# Nanobody replacements against a tail fiber assembly protein

## The starting design

The starting design is a 121-residue nanobody set against a tail fiber assembly protein from Enterobacterales. All structures here are predicted, and every binding outcome is computed from them rather than measured.

Target: YGYGECVMFYSTEIGFTVGRMSDSQVEITDDYWSELVIGQAGGKGIIANESGFPELSDPAPLTHDQQVAIANQKKAELLAAATFAISPLQYAVTAGIATDEEAARLTSWEDYRVAVMRTDTSTAPDIEWPTRPV

Starting nanobody: QVQLVESGGGLVQAGGSLRLSCAASGYTDSILLVGWFRQAPGKEREGVAAMNLLNGKLLYADSVKGRFTISRDKGKNTVYLQMDSLKPEDTATYYCAANVVLPSGGLEWHWGQGTQVTVSS

Numbering runs sequentially along each chain, without an antibody scheme.

The binder lies along a target helix. L32 and L33 of CDR1 pack against target W33, while framework residues F37, R45 and W111 gather around target A41. CDR2 meets the acidic target pair D30 and D31. CDR3 stretches from the helix to target M8, F16 and V18, on neighboring strands and a loop.

Each trial alters the running best, which is initially this design.

## Trial 1: W109→V

Binder W109, in CDR3, packs against target V37 and A41 and hydrogen-bonds to the V37 backbone. W109→V sends predicted binding down, and the starting design stays.

The variant cannot be placed on the target with confidence. Valine lacks both the broad ring and the NH donor of tryptophan, so it probably cannot hold this end of the helix.

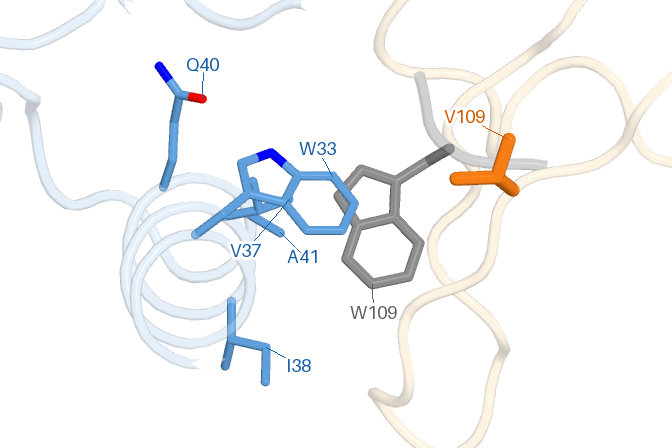
W109→V near target V37, I38 and A41, with the old side chain gray, the new one orange and target residues blue. These views use one predicted model apiece and draw its polar contacts as dashes; the description keeps to bonds found in a majority of the models.

## Trial 2: S104→N

Binder S104, in CDR3, only grazes target M21. With S104→N, the binder is predicted to grip about the same, and serine is retained.

Asparagine also just brushes target M21, apparently finding no partner for its amide.

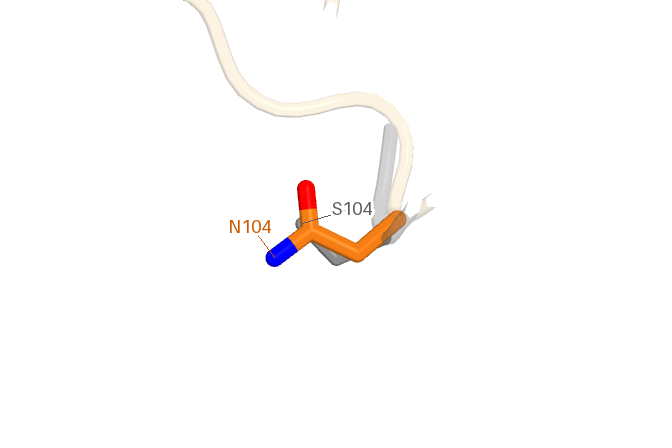
S104→N, with no target residue near enough to draw.

## Trial 3: L102→A

Binder L102, also in CDR3, has no lasting contact with the target. The L102→A variant is predicted to bind about as well as the running best, and is not adopted.

Alanine makes no stable contact either. Binder V101 and G105 lose their contacts with target V18, at no evident cost.

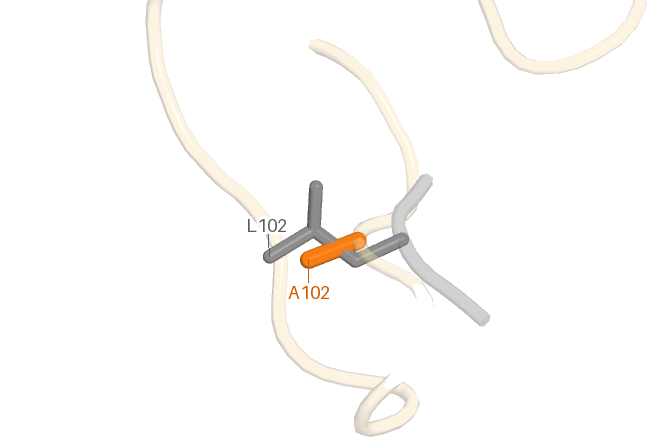
L102→A, with no target residue close enough to show.

## Trial 4: L54→R

Binder L54, in CDR2, rests against target Y3, D30 and W33. The L54→R variant is expected to bind far more tightly, and becomes the running best.

Arginine forms a salt bridge with target D30, packs against D30 and M8, and hydrogen-bonds to the target backbone at E5 and V7. Its long, positively charged side chain can serve a carboxylate and backbone carbonyls together, which leucine cannot. This seems to outweigh the hydrogen bonds lost from binder N52 and N55 to target D30, and from binder G105 to target V18.

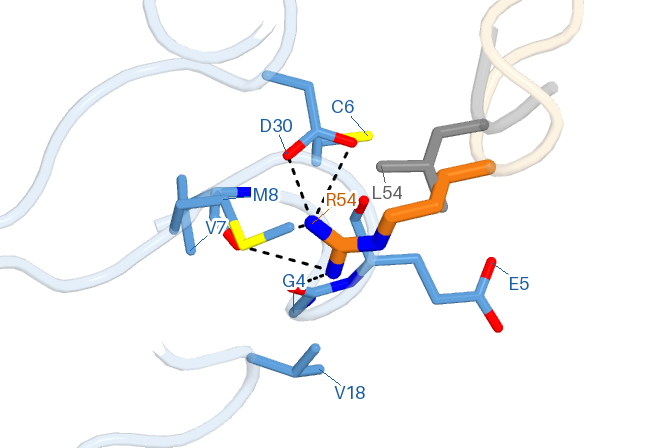
L54→R among target E5, V7, M8 and D30.

## Trial 5: G105→R/G106→R

In CDR3, binder G105 skims target F16, T17, V18 and M21, while G106 skims only F16. As a result of G105→R/G106→R, predicted affinity is gained, and both replacements are carried forward.

Binder R105 hydrogen-bonds to the backbone of target V18, partly through its own backbone, and packs on M21. Binder R106 packs on target I14 and bonds to its backbone. Long side chains plausibly reach surface that glycine leaves unused, though the gain cannot be assigned to either alone.

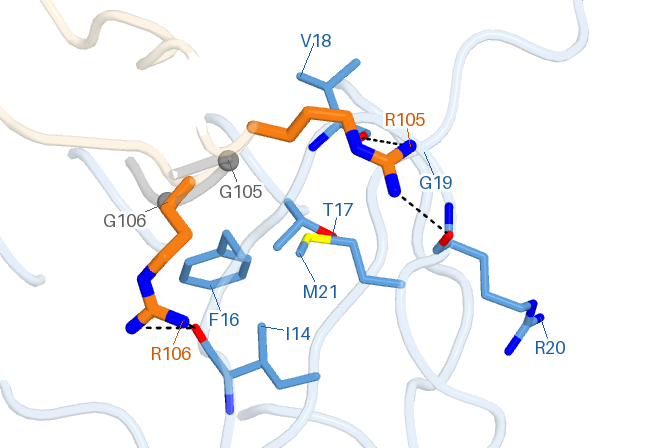
G105→R/G106→R beside target I14, F16, V18 and M21.

## Trial 6: R54→Y

In the running best, binder R54 salt-bridges to target D30, packs on M8 and D30, and bonds to the V7 backbone. R54→Y takes predicted binding sharply down, so arginine stays.

Tyrosine lies against target Y1, Y3 and C6 instead. Binder L107 adds contacts with target F16, T17 and V18, but these apparently cannot make up for the lost salt bridge and hydrogen bond.

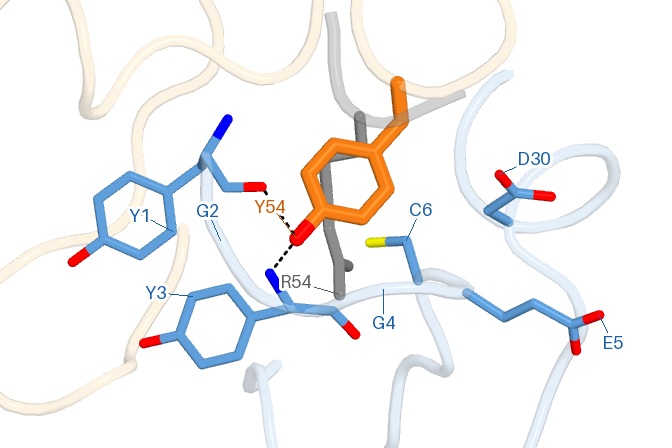
R54→Y near target Y1, Y3, C6 and D30.

## Trial 7: S104→L

Binder S104 still makes only glancing contact with target M21. With S104→L, the modelled grip is worse, and the replacement is dropped.

Leucine touches target M21 just as lightly, and binder W109 gains packing on target I38. The contacts do not explain the decline.

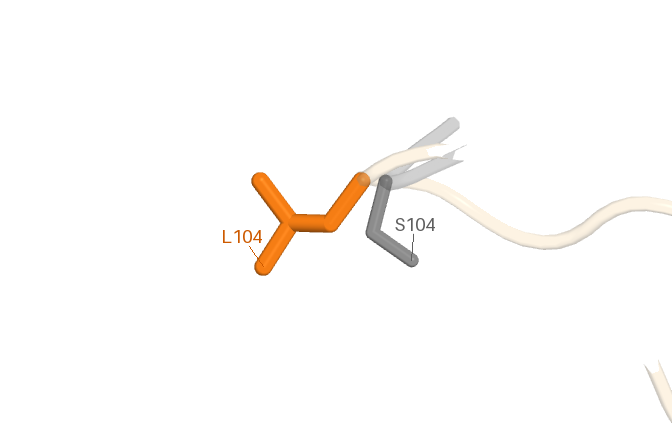
S104→L, with no target residue within drawing range.

## Trial 8: R54→N/S104→E

Binder R54 engages target V7, M8 and D30, while S104 sits at the fringe near target M21. The R54→N/S104→E variant is predicted to bind less avidly than the running best, and neither replacement is kept.

Asparagine packs on target D30 and hydrogen-bonds to it, but forms no salt bridge. Glutamate hardly meets target M21, and binder L107 again gains contacts along target F16 to V18. The contacts point to position 54, but a double replacement cannot settle the cause.

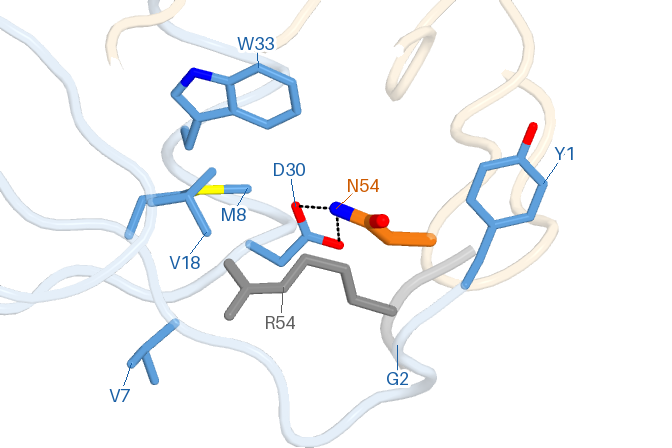
R54→N from the double variant, near target V7, M8 and D30.

## Trial 9: R54→N

Here binder R54, which links target D30 to the V7 backbone, is replaced alone. The R54→N variant is expected to bind less tightly than the running best, which stands.

Asparagine packs on target E5, C6 and D30 and hydrogen-bonds to D30, while binder L107 makes the same gains as before. This replacement is therefore enough to lower predicted binding without S104→E. A short, neutral amide seems an incomplete substitute for arginine's charge and reach.

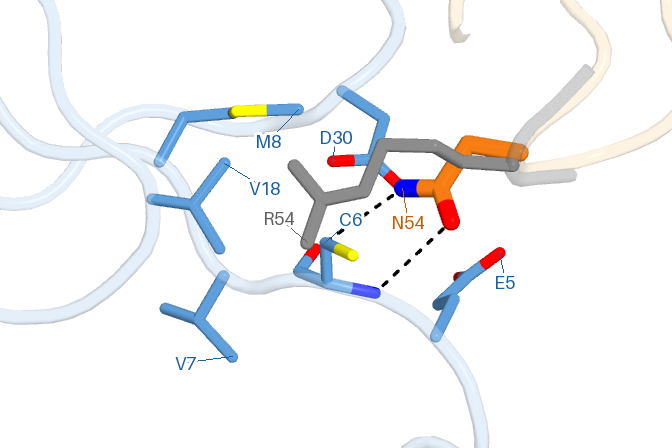
R54→N beside target E5, C6, V7 and D30.

## Trial 10: N52→F/W109→V

Binder N52, in CDR2, hydrogen-bonds to target S34, and W109 holds target V37 and A41. As a result of N52→F/W109→V, much predicted affinity is lost, and the pair is discarded.

No reliable binding pose emerges. Phenylalanine cannot supply asparagine's hydrogen bond, but W109→V already unsettled the starting design by itself, so the share of N52→F is unknown.

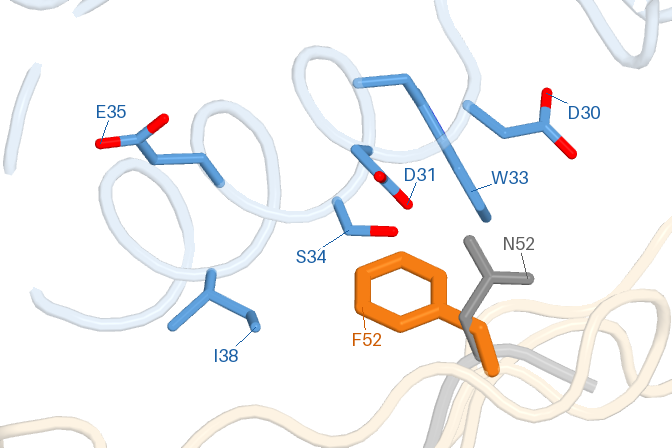
N52→F near target D30, S34 and I38, with the variant overlaid on the earlier design's pose.

## Trial 11: G56→E

Binder G56, in CDR2, makes no consistent target contact. G56→E leaves predicted binding flat, and glycine remains.

Glutamate finds no steady partner either, which probably explains why the added charge matters little.

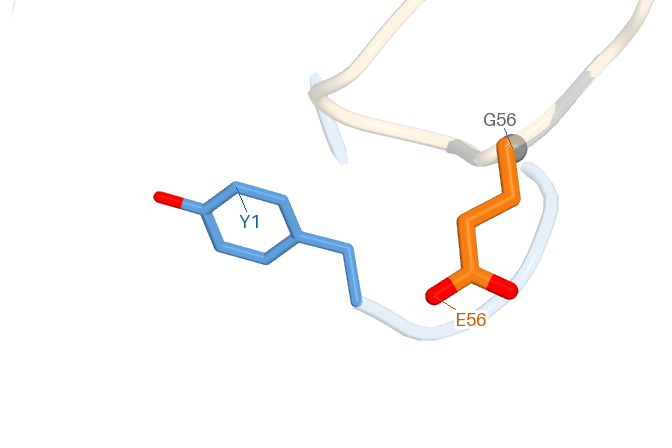
G56→E with target Y1 nearby.

## Trial 12: R106→F

Binder R106 packs on target I14 and hydrogen-bonds to its backbone. With R106→F, the binder is predicted to grip worse, so arginine is kept.

Phenylalanine packs on target I14 and M21 but loses the hydrogen bond. Even beside these hydrophobic residues, a polar tip appears more useful than extra nonpolar contact.

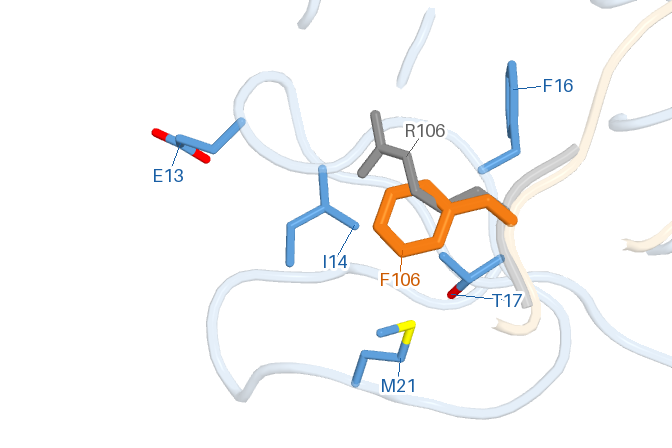
R106→F near target I14, F16 and M21.

## Trial 13: N55→T

Binder N55, in CDR2, hydrogen-bonds to target D31. The N55→T variant is predicted to bind more avidly, and becomes the running best.

Threonine keeps that bond and adds packing on target C6, D30 and D31, plausibly because it offers a methyl group alongside its hydroxyl.

Other contacts shift too. Binder N52 regains the target D30 backbone, L59 meets target E35, and R105 packs on target V18. Meanwhile, binder R54 loses its packing on target M8 and D30, and K57 loses its salt bridge to target D31. The gain may reflect this wider adjustment.

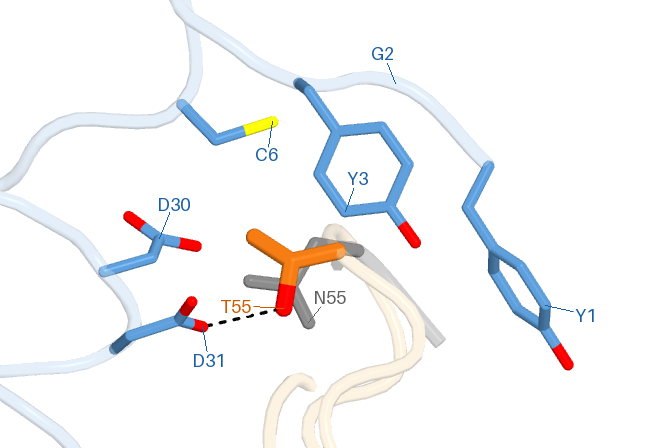
N55→T against target C6, D30 and D31.

## Trial 14: R54→Y

Now beside T55, binder R54 packs on target C6, bonds to the V7 backbone and salt-bridges to D30. The R54→Y variant is expected to bind far less tightly, and the running best is unchanged.

Tyrosine settles on target G2 and Y3. Although binder L107 gains a backbone bond to target F16, both N52 and T55 lose hydrogen bonds to the acidic pair. Arginine may thus help position the rest of CDR2.

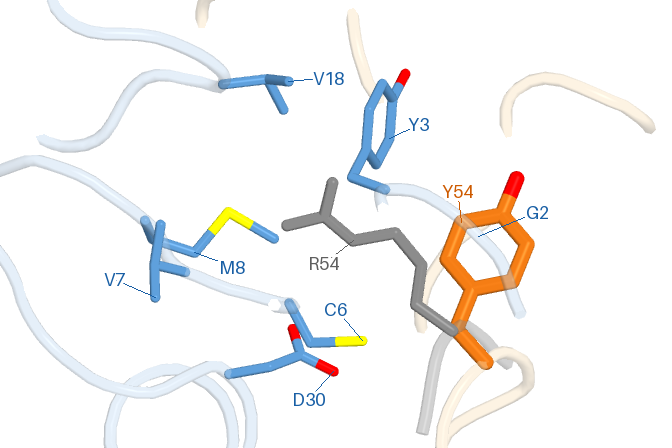
R54→Y in the T55 design, near target G2, Y3, V7 and D30.

## Trial 15: L33→A

Binder L33, in CDR1, packs on target W33, S34 and I38 along the helix. As a result of L33→A, predicted affinity falls steeply, so leucine stays.

Alanine reaches only target W33. Binder F37 and N52 pick up contacts, but R54 loses its bond to target V7, and L107 comes away from target T17 and V18. Leucine's bulk probably fills space against the helix and steadies the whole interface.

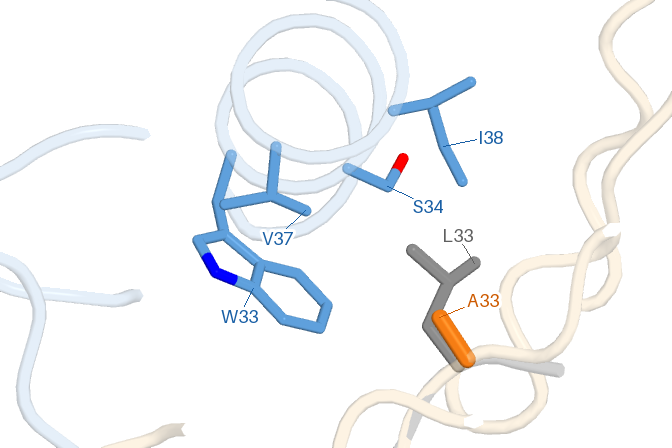
L33→A facing target W33, S34 and I38.

## The final design

The best design overall carries L54→R/N55→T/G105→R/G106→R. It has a confidently modelled interface and is predicted to bind far better than the start.

Final nanobody: QVQLVESGGGLVQAGGSLRLSCAASGYTDSILLVGWFRQAPGKEREGVAAMNLRTGKLLYADSVKGRFTISRDKGKNTVYLQMDSLKPEDTATYYCAANVVLPSRRLEWHWGQGTQVTVSS

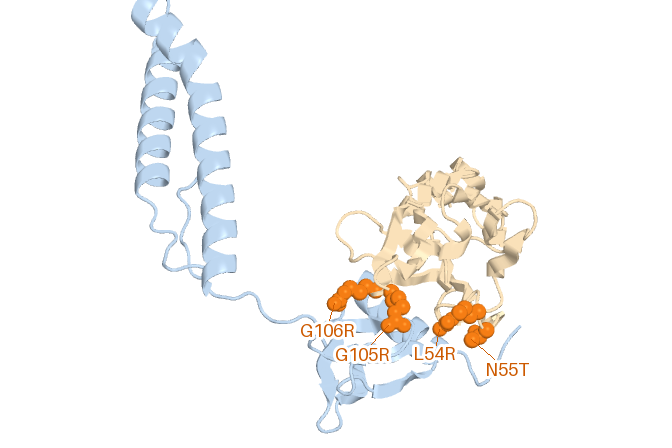
The final complex, with the target pale blue, the binder pale orange and side chains that differ from the start as orange spheres.

## What this target wants from a binder

The predictions favor substantial hydrophobic side chains against the target helix: leucine at binder position 33 for target W33 and I38, and tryptophan at 109 for target V37 and A41.

At the acidic end of that helix, they favor arginine at binder position 54, joining target D30 to the V7 backbone, and threonine at 55, which both packs and hydrogen-bonds. In CDR3, they favor the arginine pair at 105 and 106, which engages the target backbone at V18 and I14.

The predictions argue against shrinking binder L33 or W109, and against tyrosine or asparagine at 54, phenylalanine at 106 and leucine at 104. Binder positions 56, 102 and 104 lie at or beyond the edge of the interface, and no replacement tried there improves predicted binding.